The starting design is a 64-residue minibinder against a winged helix-turn-helix transcriptional regulator from Corynebacterium. Its first strand pairs with a target strand, while its second strand and its helix lie against a helix near the target's N-terminus. All structures and binding outcomes here are computed predictions, not measurements.

Target: MPHSTPTTAELAARLTALEERVSELEHGATTEKTIDAAAAGTVHFSGEVALPMGEVKYQWVRPVDLLIETAWEDSFSRISALAHPLRAQILRHLLRQAASVAELVSAEVVSSAGTAYHHISALETAGWVVKQRGVYSIPPARIVPLLCLIACGENH

Starting design: MKKKYMPYTLLSVNGKAKLDVDLISGDIVASLSIEIDENTTADEVERRVEKFIDEFVERVRRAQ

Modelled complex:
């Protein structure tokens, strides 16, 4: 009998094995499970993040061919919303604590409510923040991706 | 030849997890979401995904 809820690592191992079965089924013939398209590989990233608001664990896995074939315009549009120093400061604050616009102004993250609404609206449209009862937060599913994007901007 | 893909995302927030799995072959797409709580075992998750895969493969086969 399993003792508890499965770990993220255990589930990932089970899913990897199943993903390999899916790749093999597309061949149908003898030894085609090693064909070039299946050998193109996967991209994955993960994180285990402990923040004041809670613990988030995330695993994201996509085949390389799927990533290449997907239209990138929407992805770049969402990513480009992050390319502003003030929006970076807003997101840095929200990683520590959800906040209203008034709280962002009081914390001196933004100089005025008007400026705050402009930038946070762009972040909300791009899916980096959500609003609930006047309070903005980063969706849990976006925390690890956001941090990975920051890391990808490192020099080397 | 149509490739089959199984992208997935696993998210755990304070110990409560959700698995989102897609199966893709050409224009045919299927999605499965499993909420994982303290009563959910790895065997149950695997079995549900296996059934999902089997059903998808048959669906794609019949569409050809």
């Amino acid at each position: 009998m399993p003792h508890s809820t499965p770990t993220t690592a255990e589930l990932a191992a089970r899913l990897t094995a199943l993903e390999e079965r899916v790749s093999e089924l597309e061949h149908g013939a003898t030894t085609e499970k090693t064909i070039d398209a299946a050998a193109a590989g996967t991209v994955h990233f993960s994180g285990e993040v402990a923040l004041p608001m809670g613990e988030v664990k995330y695993q994201w896995v996509r085949p390389v061919d799927l990533l290449i074939e997907t239209a990138w315009e929407d992805s770049f549009s969402r990513i480009s919303a992050l390319a502003h120093p003030l929006r970076a400061q807003i997101l840095r604050h929200l990683l520590r604590q959800a906040a209203s616009v008034a709280e962002l102004v009081s914390a001196e993250v933004v100089s005025s409510a008007g400026t705050a609404y402009h930038h946070i609206s762009a972040l909300e449209t791009a899916g980096w923040v959500v609003k609930q009862r006047g309070v903005y937060s980063i969706p849990p599913a976006r925390i690890v991706p956001l941090l990975c994007l920051i890391a990808c901007g490192e020099n080397h | 030849m149509k490739k089959k893909y199984m992208p997935y995302t696993l998210l755990s927030v304070n110990g409560k997890a959700k698995l989102d799995v897609d199966l893709i072959s050409g224009d045919i797409v299927a999605s499965l979401s499993i909420e994982i709580d303290e009563n959910t075992t790895a065997d149950e998750v695997e079995r549900r995904v296996e059934k999902f895969i089997d059903e998808f493969v048959e669906r794609v086969r019949r569409a050809q």

The binder's Tyr8, Leu10, Ser12 and Asn14 form backbone hydrogen bonds with the target's Val61, Gln59, Lys57 and Glu55. The binder's helix covers target Leu11, Leu15, Leu18 and Val22, and its acidic residues pair with target Arg14 and Arg21. Each mutant is made from the running best, initially this design, and every edit is in the binder.

Q: Would Lys4Leu, Val13Thr, Ile24Val and Glu50Met be expected to raise or lower binding?

A: Lower it, most likely. The mutant cannot be placed reliably, so its contacts are unknown. Removing Glu50's salt bridge to target Arg21 may matter, as may setting a polar threonine where Val13 meets target Pro140, but no edit is isolated. The starting design stays.

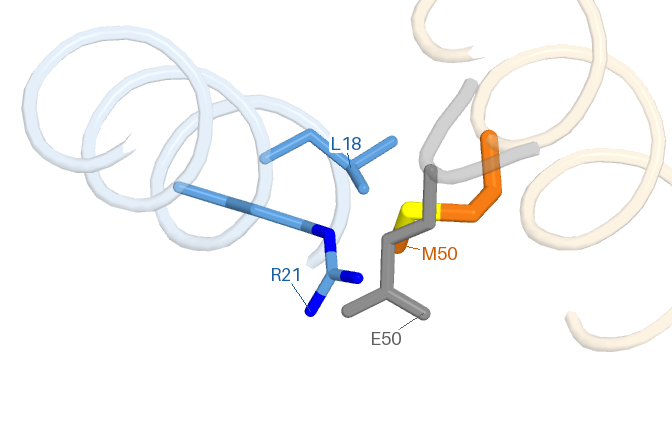
Glu50Met beside target Leu18 and Arg21, with the old side chain gray, the new one orange and target residues blue. The close-ups each come from a single predicted structure, whose polar contacts are dashed; some don't hold up in repeat predictions, and the text doesn't count them.

Q: If you tried Lys2Gly, Lys4Ile, Thr9Val and Glu38Lys, what would you anticipate?

A: Essentially no change in predicted binding. The new Ile4 rests against target Val22, while Val9 keeps threonine's contact with target Tyr58 but lacks the hydroxyl that bonds to target Arg62. Binder position 38 loses its backbone bond to target Thr5. Gains and losses may cancel, and the edits are not kept.

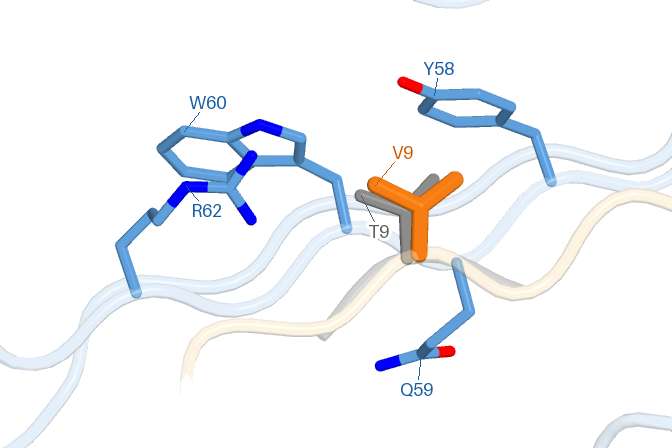
Thr9Val beside target Tyr58, Trp60 and Arg62.

Q: Would a mutant with Leu11Val, Leu23Gln, Asp43Ala and Ile53Ala lose grip on the target?

A: Yes, its predicted grip loosens greatly. No dependable pose emerges. The edits shrink the side chains covering target Tyr58, Pro140 and Leu18, put a polar group by target Val22 and remove a charge partner of target Arg14. The combined loss may be too much, and the set is dropped.

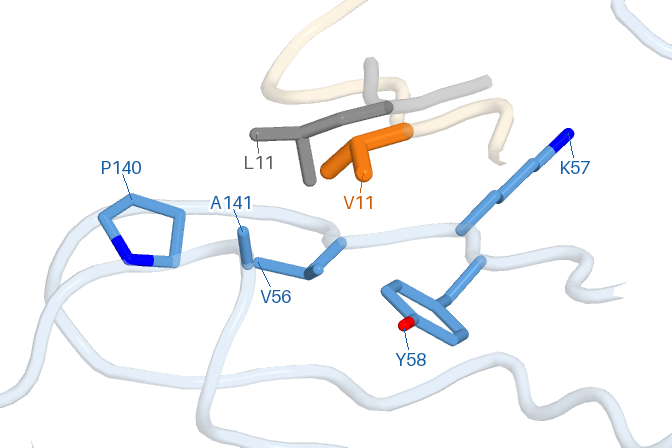
The binder's Leu11Val beside target Tyr58, Pro140 and Ala141.

Q: Is the combination of Lys3Glu, Pro7Phe, Leu23Ala and Thr41Tyr deleterious to binding?

A: Yes, it is predicted to be. The binder's Phe7 adds contact with target Pro63, but its Ala23 no longer reaches target Val22, and its Glu3 brings a negative charge close to target Asp65. Repulsion and lost packing plausibly outweigh the gain. The running best stands.

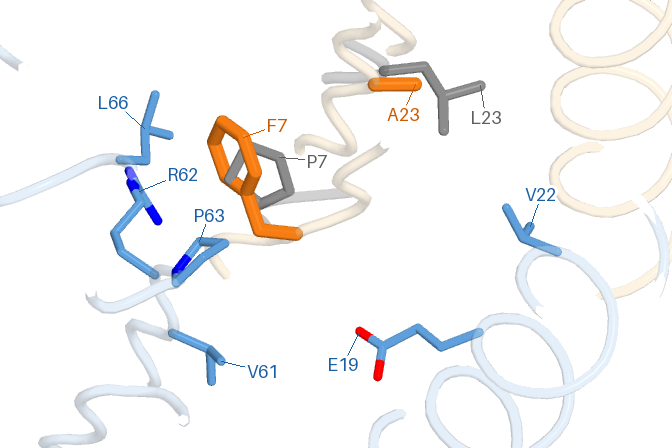
Pro7Phe and Leu23Ala with target Val22, Arg62, Pro63 and Leu66.

Q: Could Tyr8Trp give the binder a tighter hold?

A: Yes, the modelled hold is tighter. Tryptophan keeps tyrosine's backbone bonds and its packing against target Leu15 and Val61, and also reaches target Ala12 and Gln59. The larger ring seems to fill the space between the target's helix and strand more fully. Trp8 is carried forward.

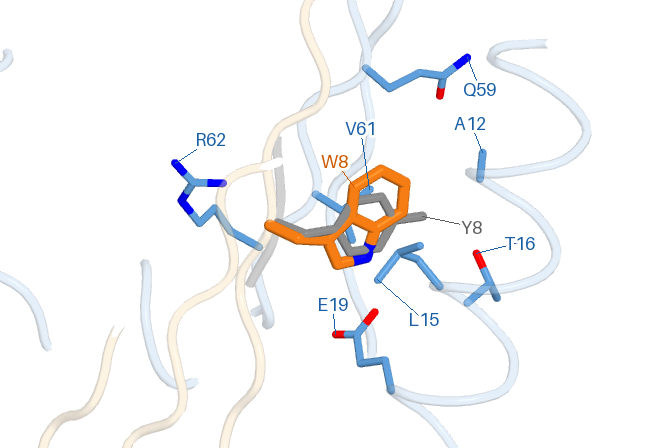
Tyr8Trp among target Ala12, Leu15, Gln59 and Val61.

Q: Relative to the running best, would Asp37Val raise or lower binding?

A: Neither; predicted binding is about the same. Both aspartate and valine only graze target Thr5 from this loop. The binder's Ile36 gains contact with target Leu11 without evident benefit, and the edit is left behind.

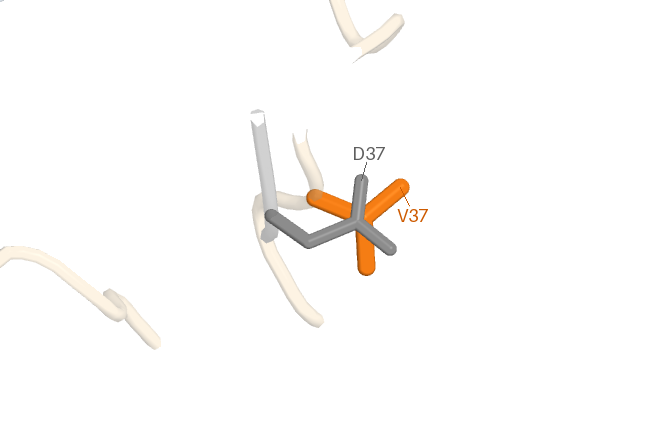
Asp37Val, with no target residue near enough to be drawn.

Q: What outcome would you anticipate from Lys3Val, Leu10Ser, Leu19Pro and Asp37Glu?

A: A steep decline in predicted binding. The new Ser10 keeps the backbone pairing with target Gln59 but gives up leucine's packing against target Thr8 and Leu11. Valine at binder position 3 cannot keep the salt bridge to target Asp65. Proline, lacking a backbone NH, may also disturb the binder's second strand. None is kept.

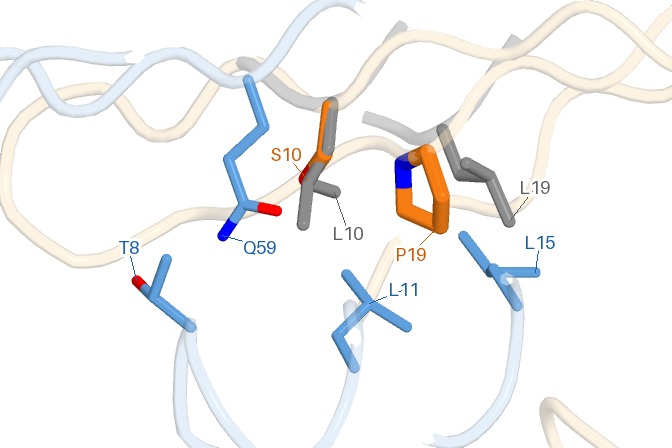
Leu10Ser and Leu19Pro with target Thr8, Leu11, Leu15 and Gln59.

Q: If the Pro7Ala mutant were made, would it lose grip?

A: No, its grip is predicted to tighten. Alanine still touches target Arg62, though no longer Leu66. The binder's Lys3 and Lys4 now engage target Asp36 and Ile35, while its Met6 leaves target Leu18 and Val22. Removing proline's rigid ring may let this end of the chain settle more comfortably. Ala7 joins the running best.

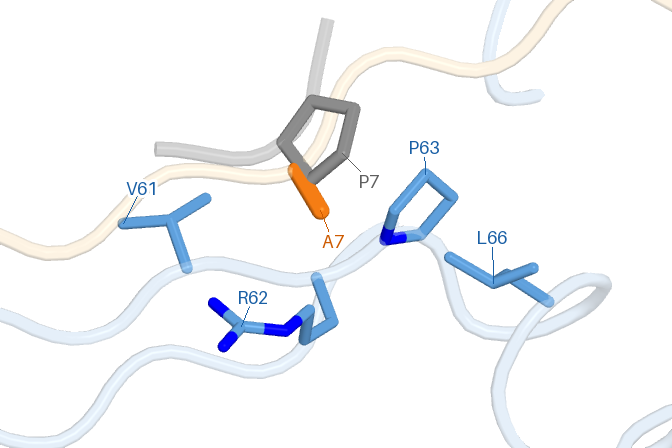
Pro7Ala beside target Val61, Arg62, Pro63 and Leu66.

Q: Are Leu11Phe, Asn14Gln, Glu46Asn and Arg61Lys together deleterious?

A: Yes, severely so in the prediction. The new Phe11 adds contact with target Val56, but Gln14 loses the hydrogen bonds to target Glu55, and neutral Asn46 loses the salt bridges to target Arg14 and Arg21. These polar losses are plausible causes, though the bulky ring could contribute. Binder position 61 has no lasting contact either way. The set is discarded.

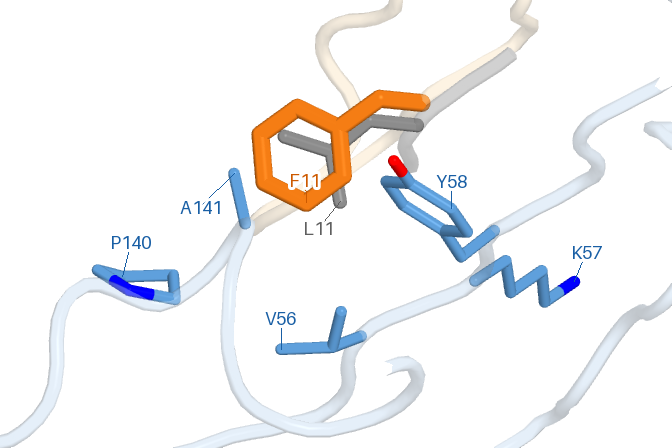
The binder's Leu11Phe among target Val56, Tyr58, Pro140 and Ala141.

Q: Could Lys4Ile, Thr9Ile, Ser12Asn and Ala17Met tighten the hold?

A: Yes, a tighter hold is predicted. The pose shifts, and binder position 12 pairs with target Glu55 instead of Lys57, sliding the strand register. The new Ile9 gives up a hydrogen bond to target Arg62 and lies against target Tyr58 and Trp60, aromatic surfaces suited to a hydrophobic side chain. The binder's Met17 reaches target Thr8 and Leu11, and its Ile4 exchanges target Ile35 and Asp36 for Val22. Added nonpolar packing may explain the gain, but the edits share the credit and all are carried forward.

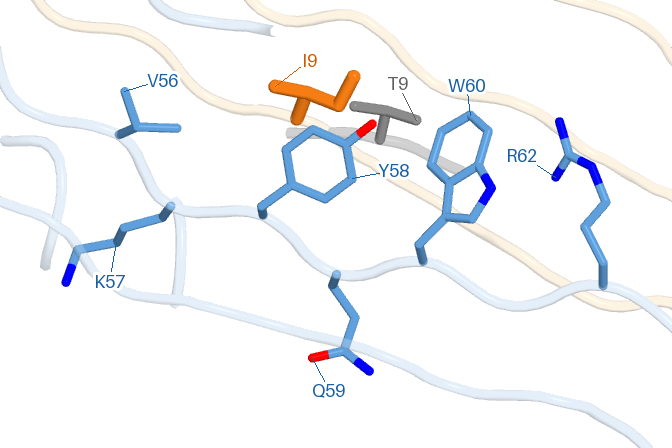
Thr9Ile beside target Tyr58, Trp60 and Arg62.

Q: Would Lys2Gly, Leu10Val, Leu11Ala and Ile24Leu be expected to raise or lower binding?

A: Raise it, most likely. The new Val10 preserves leucine's contacts with target Thr8, Leu11 and Lys57, and Leu24 reaches target Leu66 as well as Pro63. The binder's Ala11 largely lets go of target Val56, Pro140 and Ala141, but its Ile9 picks up target Ala141 and its Val13 target Met53. Smaller side chains may let the shifted strand seat better. The whole set enters the running best.

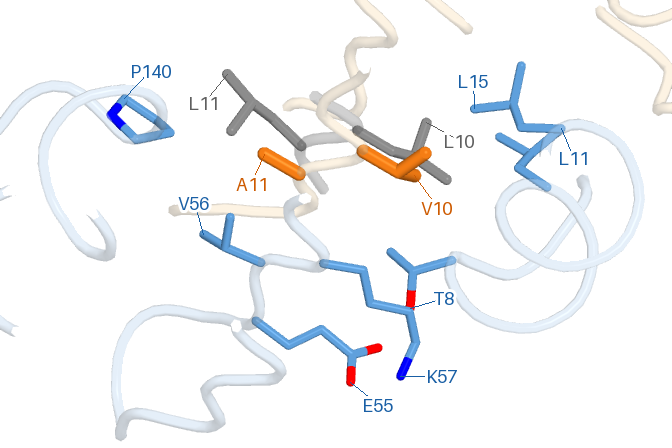
The binder's Leu10Val and Leu11Ala with target Thr8, Leu11, Val56 and Pro140.

Q: If you tried Val10Ala, Leu24Met, Glu46Arg and Glu50Leu, what would you expect?

A: A large decline in computed binding. The new Arg46 faces target Arg14 with a like charge, and the binder's Asp43 loses its bridge there too. Leucine at binder position 50 touches target Arg21 but cannot pair with its charge, and Ala10 falls short of target Thr8. Disrupting the acidic face is a likely contributor. The edits are dropped.

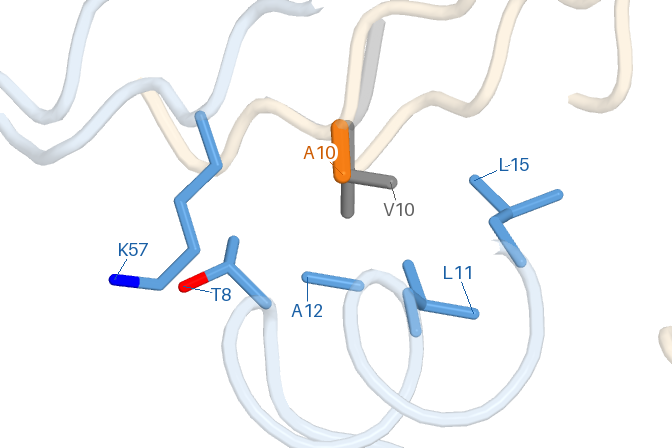
Val10Ala beside target Thr8, Leu11 and Lys57.

Q: Would the Gln64Met mutant lose grip on the target?

A: No, its predicted grip stays about the same. Neither side chain makes lasting contact from the binder's C-terminus, which probably explains the indifference. The binder keeps Gln64.

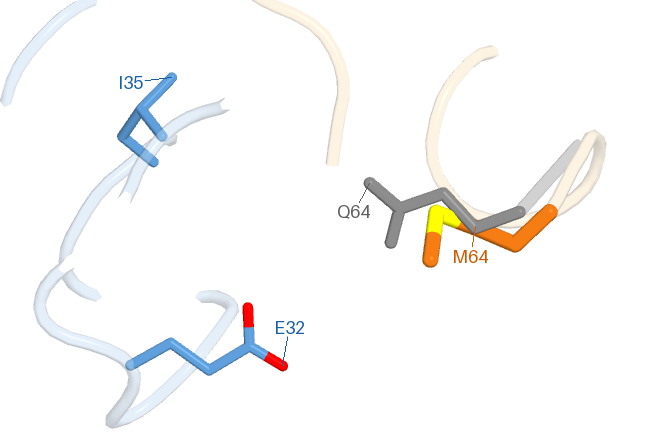
Gln64Met with target Glu32 and Ile35.

Q: Is the set Lys3Glu, Leu24Tyr, Asp37Asn and Ala42Arg deleterious?

A: Yes, predicted binding is much weaker. The new Glu3 turns a salt bridge with target Glu26 into a meeting of like charges, and Tyr24 loses leucine's packing against target Pro63 and Leu66. The binder's Arg42 gains a bridge to target Glu10, but its Asp43 loses the one to target Arg14. The gain apparently cannot cover the losses, and nothing is kept.

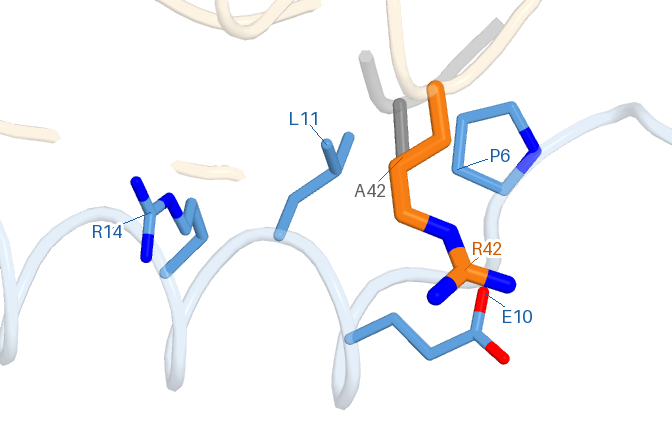
Ala42Arg among target Pro6, Glu10, Leu11 and Arg14.

Q: Could Trp8Ser, Asn12Tyr, Met17Phe and Val21Phe give a tighter hold?

A: No, a far looser one is predicted. The pose is too uncertain to show new contacts. Serine could hardly replace Trp8, which spans target Ala12, Leu15, Lys57 and Gln59 and hydrogen bonds to target Glu19, but the added aromatic rings may also interfere. The running best is unchanged.

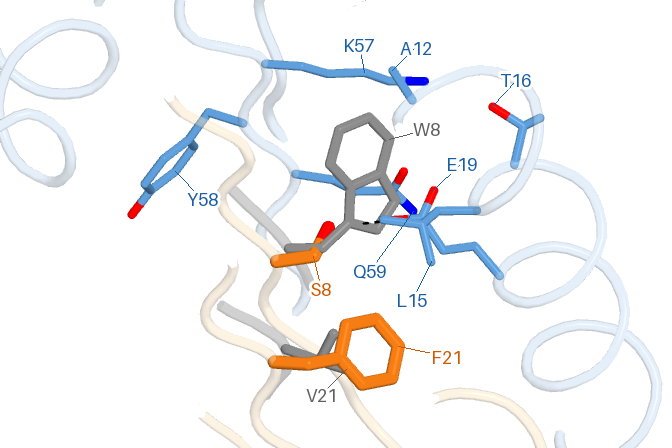
Trp8Ser and Val21Phe with target Ala12, Leu15, Glu19, Lys57 and Gln59.

Q: Would Ala7Gln, Trp8Tyr, Ile9Val and Val10Leu raise or lower binding?

A: Lower it sharply, by prediction. Tyrosine loses tryptophan's contact with target Ala12 and its hydrogen bond to target Glu19. The binder's Val9 and Leu10 keep the same partners, and its Gln7 adds a bond to target Arg62. The earlier Tyr8Trp result casts suspicion on the smaller ring, though the contacts do not fully explain so large a fall. These edits are set aside.

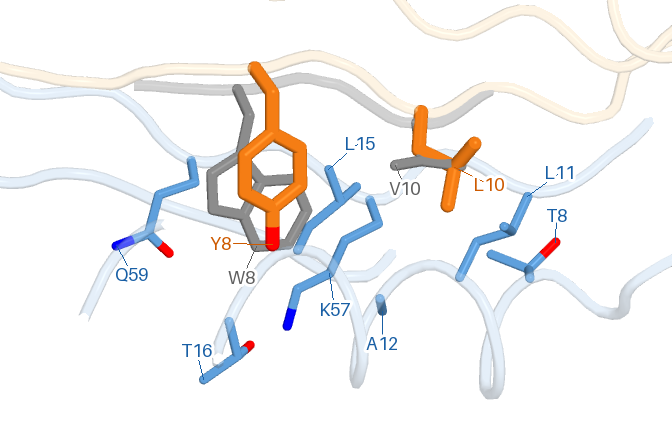
Trp8Tyr and Val10Leu with target Thr8, Leu11, Ala12, Leu15 and Gln59.

Q: What would you anticipate from Arg61Lys alone?

A: Essentially no change in modelled binding. Lysine keeps the positive charge but loses arginine's hydrogen bond to the backbone of target Leu25, suggesting that this peripheral bond contributes little. The binder retains Arg61.

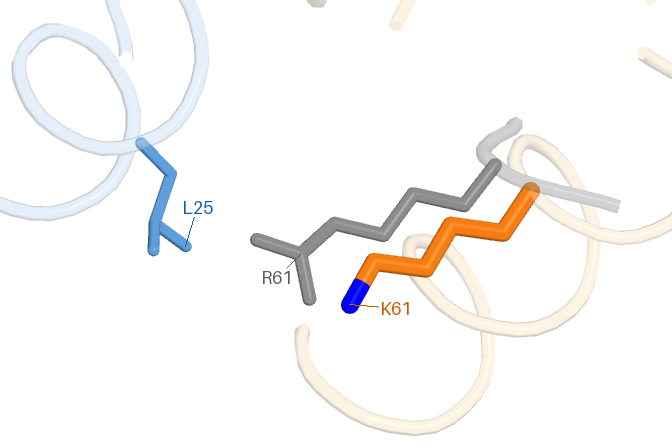
Arg61Lys beside target Leu25.

Q: If the Ala7Ser mutant were made, would its grip loosen?

A: No, the expected grip is much the same. Serine keeps alanine's contact with target Trp60 and adds a hydrogen bond to the backbone of target Val61. That bond may only repay the cost of taking the hydroxyl out of water. The binder keeps Ala7.

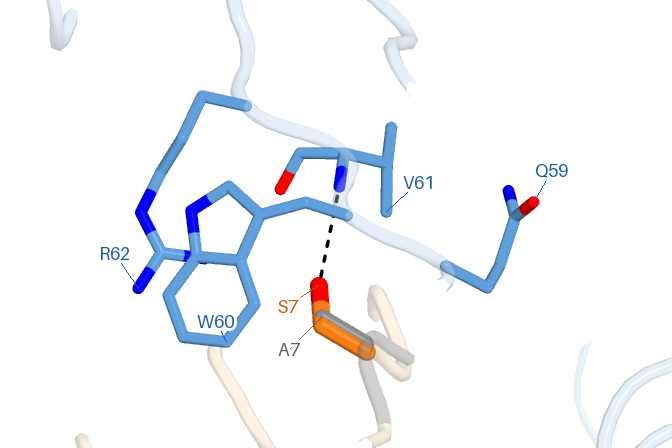
Ala7Ser beside target Trp60, Val61 and Arg62.

The best design overall carries Lys2Gly, Lys4Ile, Pro7Ala, Tyr8Trp, Thr9Ile, Leu10Val, Leu11Ala, Ser12Asn, Ala17Met and Ile24Leu. It is predicted to bind far better than the start, and its interface is modelled with confidence.

Final design: MGKIYMAWIVANVNGKMKLDVDLLSGDIVASLSIEIDENTTADEVERRVEKFIDEFVERVRRAQ

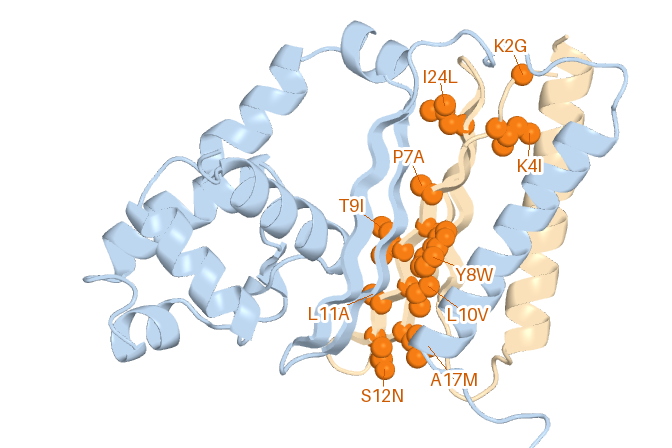
The whole final complex, with the target pale blue, the binder pale orange and side chains that differ from the start as orange spheres.

The predictions favor a binder whose first strand pairs with the target's backbone from Met53 to Gln59 and packs on both faces. The clearest preferences, each shown by a single edit, are tryptophan over tyrosine at binder position 8, between the target's helix and strand, and alanine over proline at position 7, where serine does about as well. With support only from grouped edits, they favor the binder's Ile9 against target Tyr58 and Trp60, its Val10 against target Thr8 and Leu11, a small Ala11 next to that valine, and nonpolar Ile4, Met17 and Leu24 around the edges.

On the binder's helix, they favor keeping hydrophobic Val45, Val49 and Ile53 against the target's leucine-rich helix, with acidic Asp43, Glu46, Glu50 and Asp54 facing target Arg14 and Arg21. The single edits tried at binder positions 37, 61 and 64 matter little. Judging from mutants with several edits at once, the changes to avoid are neutralizing or reversing that acidic face, putting an acid at binder position 3, shrinking the ring at position 8, and cutting position 10 down to alanine or serine.